The target is a Hint domain-containing protein from Rhodobacterales, or possibly one domain of it: MKPKTVQRADGLQAVSGSDDSQIESDPAGLIAGTLVLTMDGELPVEFLSPGDRIISRDFGMSVITSMRVRKVTARAVKIAAGSLGHTRPEEDTLLPAGQKLLVRDWRAETLYGRKQAAIPAARLVDGHYVTDAGETEMRLYELRFEREQTIYAGGMEILASSEAKADLSA

The starting design is an 86-residue minibinder: MSLREDLEIMLYNARSVYKFYRERGQEERAKEKIRQKISSFLEEHGLEDLLDTFLREAEEAVEEIPDPDEAFDRLERRLKEIIGRR

Computed backbone of the complex, before any changes:
């Protein structure tokens, strides 16, 4: 028998229309200490520079074309240790609300009707494992590439911007 | 953030990554990481005309002073002096 059981779909459509543009304009990036999977292993994001080779979900390996570092006060989301499976992230971590993560489970289907989706961290808030941390001062390291792609950071699949799209988020 | 604060942060990160690669026996890569951090910092602040000067100061500091913490203390003082003239 099925399924997931009576998951109602009737609430999905009402939410996505009015907030998406504001969420997408929010700052994106990683806080200091976030471990990024690179050709040299997992390294803190602040160790990285343009020219470094990063493991890419989409392309195997990609080269950082630029980085932007900003001190911002913005809405943040706390992702509890272990909430993404296999003890990931290893400790509680923060993302700015607008940072998109690739999600391949029931959340993608429930929120977007797809098997997988790049979802802003704010949309993943559930009050239990992923919580709203409110306005938080953060130093954000934003990695930019020739093409938008998914990289591995903090035990998460993080959508990293291309040069052109990153400028719009400023 | 002020130019001076950004310089301090860049040098703190450069020291950390330099020590990481040097401890792994990758001294040339450790030095390359310093050059990368300096280049990015100067480009971000429109100070590319200082590139050769900054790179020379960094190379001299780490080649002349074995202790990375001491080398980066000297480097920080020198670079602050240079940007203070601007």
């Amino acid at each position: 028998m099925k399924p997931k059981t009576v998951q109602r779909a009737d609430g999905l459509q009402a939410v996505s229309g009015s907030d998406d543009s504001q969420i997408e304009s929010d700052p994106a990036g990683l806080i200091a200490g976030t471990l990024v999977l690179t050709m040299d292993g997992e390294l803190p994001v602040e160790f990285l520079s343009p020219g470094d080779r990063i493991i890419s979900r989409d392309f195997g390996m990609s080269v950082i074309t630029s980085m932007r570092v900003r001190k911002v006060t913005a809405r943040a989301v706390k992702i509890a240790a272990g909430s993404l499976g296999h003890t990931r992230p290893e400790e509680d971590t923060l993302l700015p609300a607008g940072q998109k993560l690739l999600v391949r489970d029931w959340r993608a289907e429930t929120l977007y009707g797809r098997k997988q989706a790049a979802i802003p961290a704010a949309r993943l808030v559930d009050g239990h494992y992923v919580t709203d941390a409110g306005e938080t001062e953060m130093r954000l390291y934003e990695l930019r590439f020739e093409r938008e792609q998914t990289i591995y950071a903090g035990g998460m699949e993080i959508l990293a911007s291309s040069e052109a799209k990153a400028d719009l988020s400023a | 953030m002020s130019l001076r604060e950004d310089l301090e942060i860049m040098l703190y990160n450069a020291r950390s990554v330099y020590k990481f690669y040097r401890e792994r026996g990758q001294e040339e890569r450790a030095k390359e990481k310093i050059r990368q951090k300096i280049s990015s910092f100067l480009e971000e602040h429109g100070l590319e005309d200082l590139l050769d000067t900054f790179l020379r100061e960094a190379e001299e500091a780490v080649e002349e002073i074995p202790d990375p913490d001491e080398a980066f203390d000297r480097l920080e003082r020198r670079l602050k002096e240079i940007i203070g003239r601007r």

The site centers on target residues E46 and F47, in a short helix followed by the loop residues L48, S49 and P50. Around them lie the target's D40, L43 and D52, and a strand surface bearing M67, V69, R70, K71, R139 and Y141. The binder meets this site mainly with its first two helices. All structures and binding effects described here are computed estimates that only experiments could confirm. Each mutant is compared with the parent sequence, the best design up to that point.

The mutant N13F/K33S/K37F is expected to reduce affinity greatly. In the parent, binder N13 on helix 1 rests against target E46 and hydrogen bonds to Y141. On helix 2, K33 pairs with target D52 and hydrogen bonds to the backbone of F47, while K37 lies against F47 and bonds to the backbone of E46 and L48. Phenylalanine side chains cannot form these bonds, and serine is short and uncharged. The mutant has no reliably modelled binding mode, and the loss cannot be assigned to any one substitution.

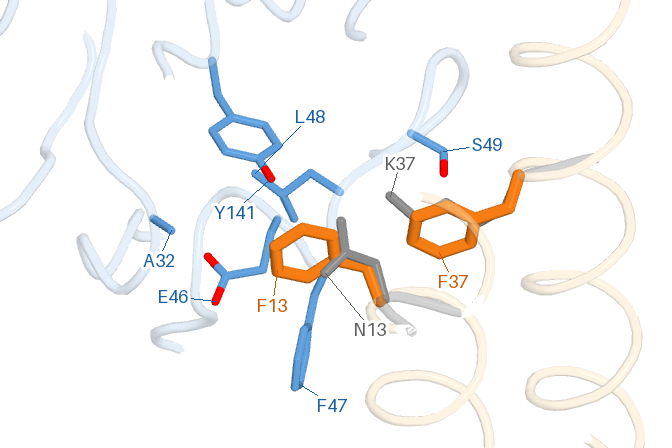
N13F and K37F are laid onto the parent's pose near target E46, F47 and Y141, with old side chains gray, new ones orange and target residues blue. The close-ups each come from a single predicted structure, whose polar contacts are dashed; only those that persist from model to model count as bonds in the text.

With Q36M, computed binding goes down. Both glutamine and methionine at this helix 2 position touch target S49, so the contacts alone do not explain the drop. A polar amide may suit the serine's surroundings better than a nonpolar chain of similar length.

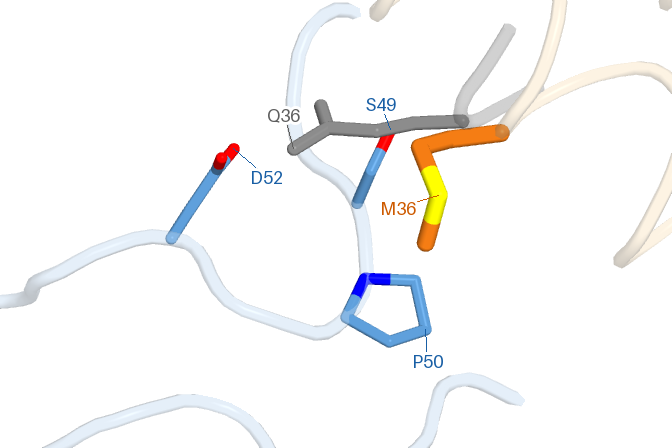
Q36M is shown with target S49, P50 and D52.

V17F is predicted to destabilize the complex severely. Binder V17 joins S16 and F20 in cradling the ring of target F47. With phenylalanine in its place, the binder cannot be positioned with confidence. A second ring probably needs more room than this cradle offers.

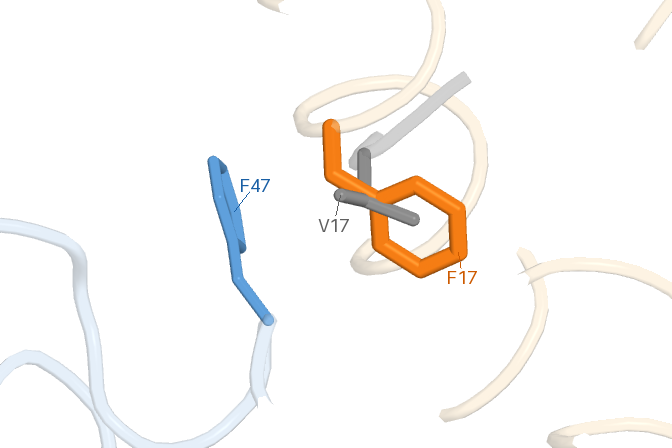
V17F is shown beside target F47.

E5Q is expected to hurt. Binder E5, near the start of helix 1, forms a salt bridge with target K71, whereas glutamine only grazes that lysine. Because the two side chains have nearly the same shape, the missing negative charge is the likely cause.

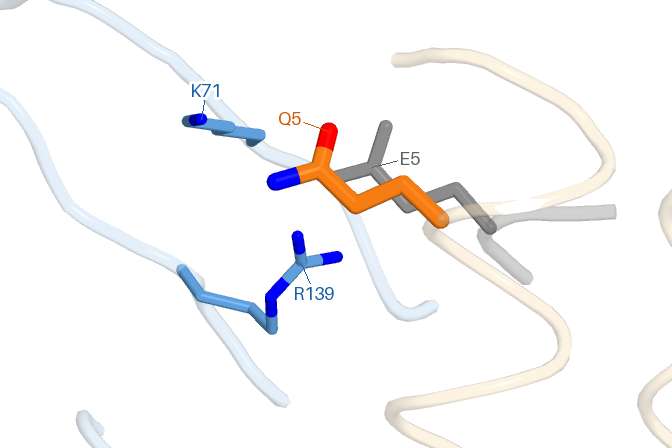
E5Q is shown with target K71 and R139.

The mutant V17I/Y21F/S40D is much less likely to bind, by the model, and settles into no dependable arrangement. Isoleucine adds bulk beside target F47, and phenylalanine lacks the hydroxyl through which binder Y21 bonds to target D40. Binder S40, which only brushes target P50, acquires a charge. Any of these could contribute, and their effects cannot be separated.

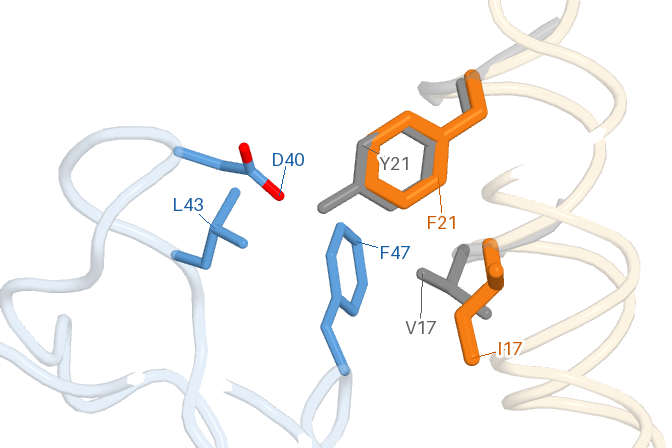
Y21F and V17I are laid onto the parent's pose near target D40, L43 and F47.

R22K/E44R/F54M is expected to enhance affinity. Binder positions 22, on helix 1, and 54, on helix 3, have no persistent contact with the target before or after. On helix 2, E44 also lacks one, but R44 reaches target V69. Arginine's long chain could cover this nonpolar residue, although the other substitutions might act through the binder's own fold, and none can be credited individually. This mutant becomes the parent sequence.

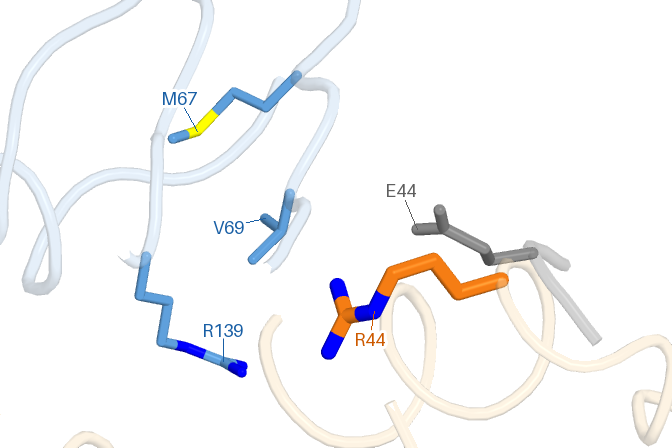
E44R is shown with target M67, V69 and R139.

Computed binding falls sharply with K37M. Binder K37 had hydrogen bonded to the backbone of target E46 and L48 while lying against F47, and methionine keeps only glancing contact with E46 and S49. Backbone carbonyls at the end of a helix make a favorable site for an ammonium group. Methionine resembles lysine's chain but lacks that tip, which suggests that nonpolar contact is not enough here.

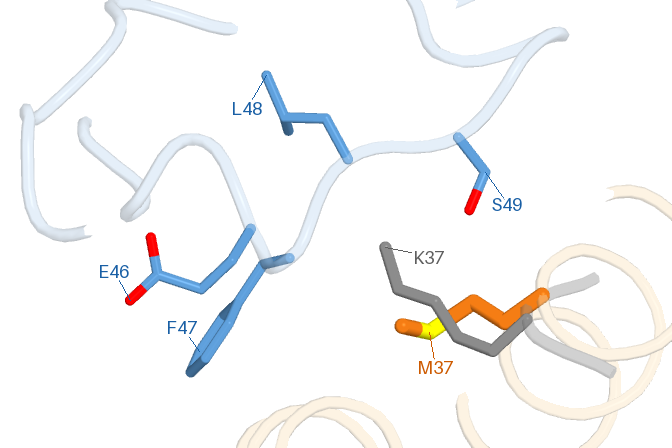
K37M is shown with target E46, F47, L48 and S49.

S16Y/K33G/K37W is predicted to be strongly destabilizing, and no trustworthy complex emerges. Large rings replace binder S16 and K37, both of which touch target F47, while glycine removes the side chain that links position 33 to D52 and the F47 backbone. Crowding, lost polar bonds and glycine's weak helix preference are all plausible causes.

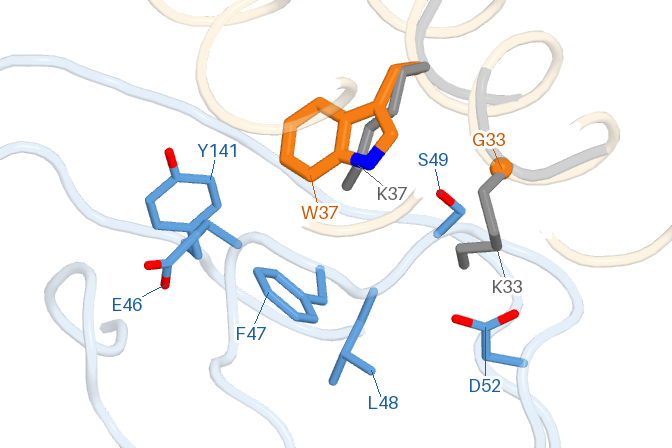
K37W and K33G are laid onto the parent's pose near target E46, F47, L48 and D52.

E5T is expected to reduce affinity. The salt bridge with target K71 disappears, and the short, neutral threonine makes no lasting contact in its place. As with glutamine, an uncharged polar group seems a poor substitute for the carboxylate.

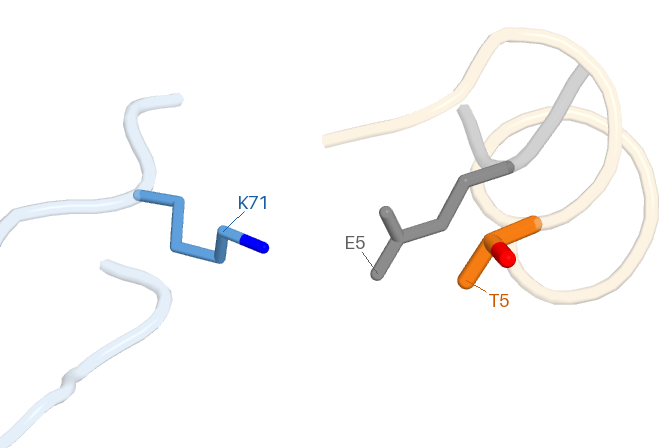
E5T is shown with target K71.

For E5D/D6E/K37E, computed binding drops steeply and the binder's placement becomes uncertain. In this parent, binder E5 pairs with target K71 and D6 with R139. The first two substitutions preserve charge but alter reach. The third puts a negative charge where lysine met the backbone oxygens of target E46 and L48, which should be repulsive, though its share of the loss is unknown.

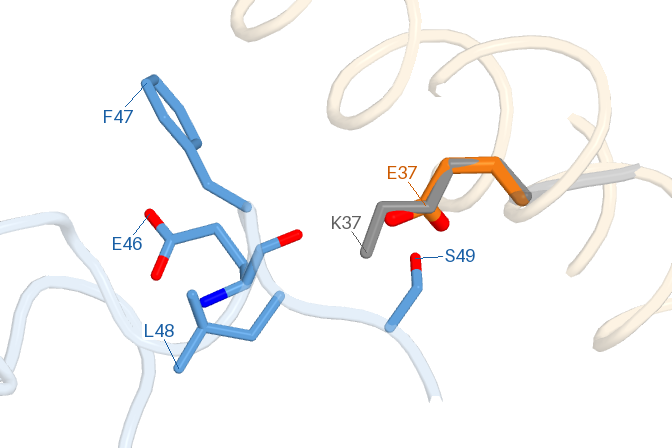
K37E is laid onto the parent's pose near target E46, F47, L48 and S49.

The model makes I9Q less likely to bind. Binder I9, on helix 1, leans against target R139, and glutamine does too, so no lost contact accounts for the result. Arginine has a hydrocarbon stem as well as a charged tip, and isoleucine may cover that stem better.

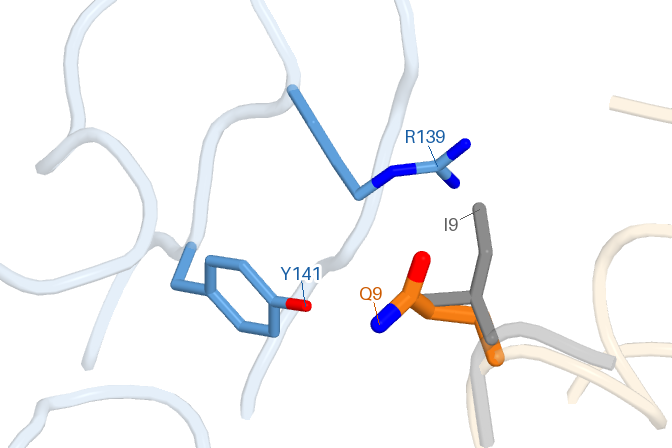
I9Q is shown with target R139 and Y141.

N13D is predicted to stabilize the complex. Aspartate at this binder position keeps asparagine's contact with target E46 and its hydrogen bond to Y141, rests against that tyrosine, and adds a salt bridge with R139. Elsewhere, binder S40 settles against target P50. The likely advantage is a complementary charge delivered with almost no change in shape, apparently outweighing any repulsion from E46. N13D is carried forward in the new parent sequence.

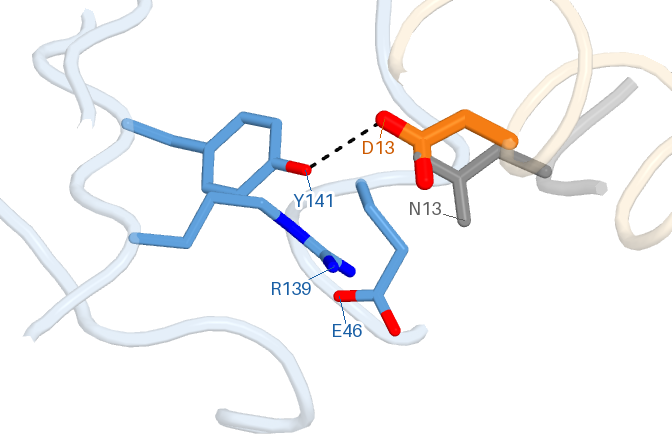
N13D is shown with target E46, R139 and Y141.

V17A is expected to hurt binding. Alanine still touches target F47, but presumably covers less of the ring than binder V17 does. Taken with V17F, this suggests a space sized for valine, which alanine underfills and phenylalanine overfills.

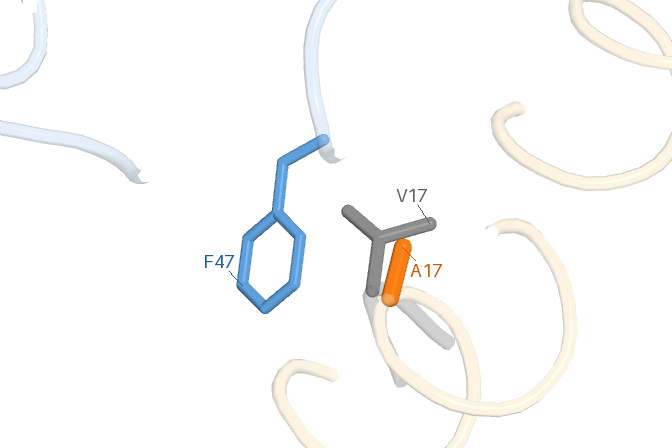
V17A is shown beside target F47.

A large loss of affinity is predicted for E5G/Y21V/K37H, whose position on the target is left unresolved. Glycine cannot preserve the salt bridge to target K71, and histidine is shorter than binder K37 and mostly uncharged, making it a doubtful partner for the E46 and L48 backbone. Y21 now only skims target D40 and L43, so its replacement has less obvious contact to lose, but the three effects remain entangled.

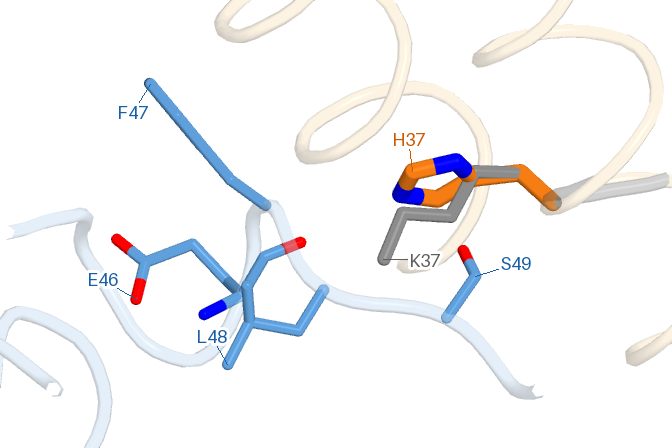
K37H is laid onto the parent's pose near target E46, F47, L48 and S49.

With I9L/Y12R/K37R, computed binding goes far down. Binder L9 keeps the contact with target R139 and adds V69, but R12 places a positive charge near R139, which tyrosine had only brushed. R37 bonds to the backbone of target E46, F47 and L48, yet gives up lysine's nonpolar contact with F47. Binder K33 and Q36 gain hydrogen bonds to target S49, while M1, S16 and S40 lose their contacts with V69, F47 and P50, respectively. Repulsion and a shifted fit may both contribute.

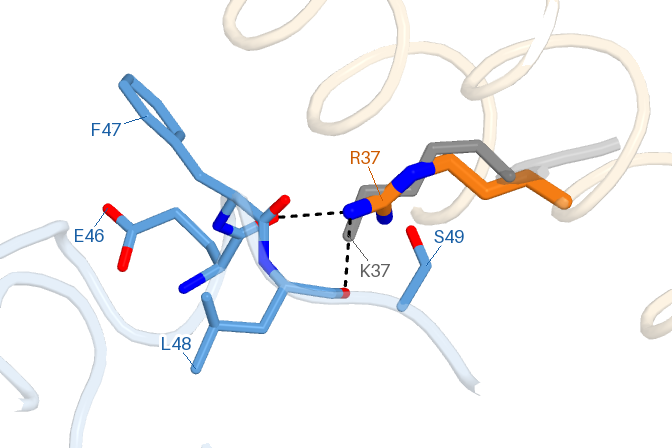
K37R is shown with target E46, F47, L48 and S49.

I34V leaves computed binding essentially unchanged. Neither side chain at this helix 2 position engages the target consistently, and the binder appears to tolerate the slightly smaller one. The parent sequence is retained.

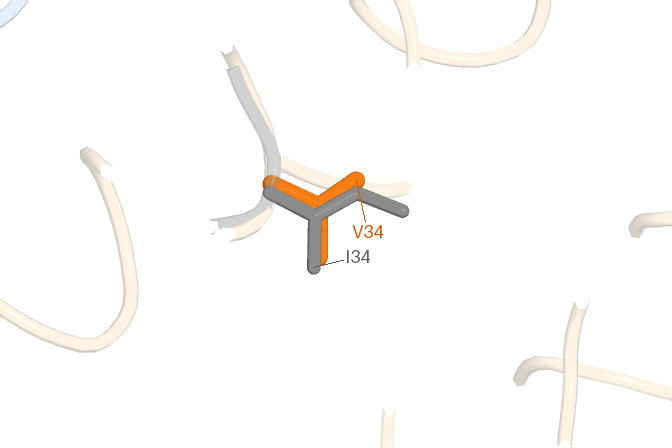
I34V is shown with no target residue close enough to be drawn.

K37R alone is expected to reduce affinity greatly. Arginine again bonds to the backbone of target E46, F47 and L48 without lying against F47 as lysine does. Binder K33 loses its own bond to the F47 backbone, and M1 loses contact with target V69 and R70. The broad guanidinium group may displace its neighbor and shift the binder. Positive charge therefore seems insufficient here, and this substitution could account for much of the predicted loss in I9L/Y12R/K37R.

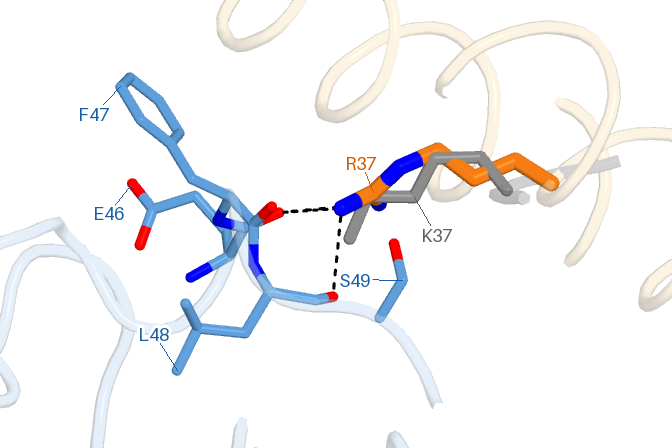
The single substitution K37R is shown with target E46, F47, L48 and S49.

The best design overall carries N13D/R22K/E44R/F54M. It has a confidently modelled interface and is predicted to bind better than the starting design: MSLREDLEIMLYDARSVYKFYKERGQEERAKEKIRQKISSFLERHGLEDLLDTMLREAEEAVEEIPDPDEAFDRLERRLKEIIGRR

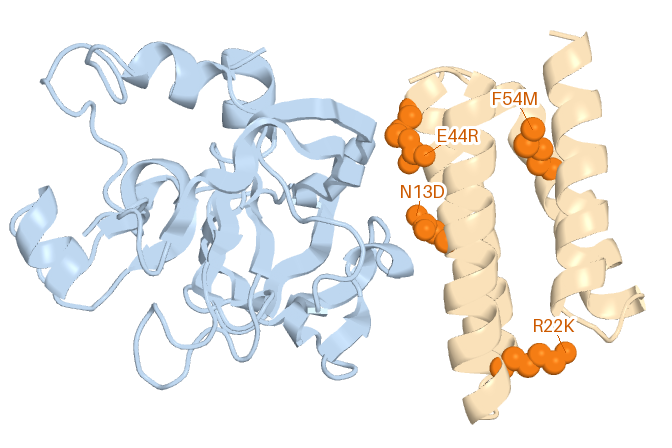
The whole final complex is shown with the target pale blue, the binder pale orange and the side chains that differ from the start as orange spheres.

The predictions favor a binder that fits closely around target F47, with valine at position 17 flanked by S16 and F20. They particularly favor lysine at 37, whose chain meets F47 while its tip bonds to the neighboring backbone. Toward the target's basic strand surface, they favor glutamate at 5 for K71, isoleucine at 9 against R139, and aspartate at 13 for R139 and Y141. Glutamine is preferred to methionine at 36, beside target S49. Binder K33 and R29 pair with target D52 and D40 in the final model, though neither is tested alone. The substitutions at 22, 44 and 54 are supported only as a group, and the contact between R44 and target V69 is not among the final model's main interactions.

By these estimates, the changes to avoid are replacing K37, even with arginine, markedly enlarging or shrinking V17, neutralizing E5 and, more tentatively, placing positive charge beside target R139. What this site appears to reward is complementary charge on side chains that preserve the existing fit.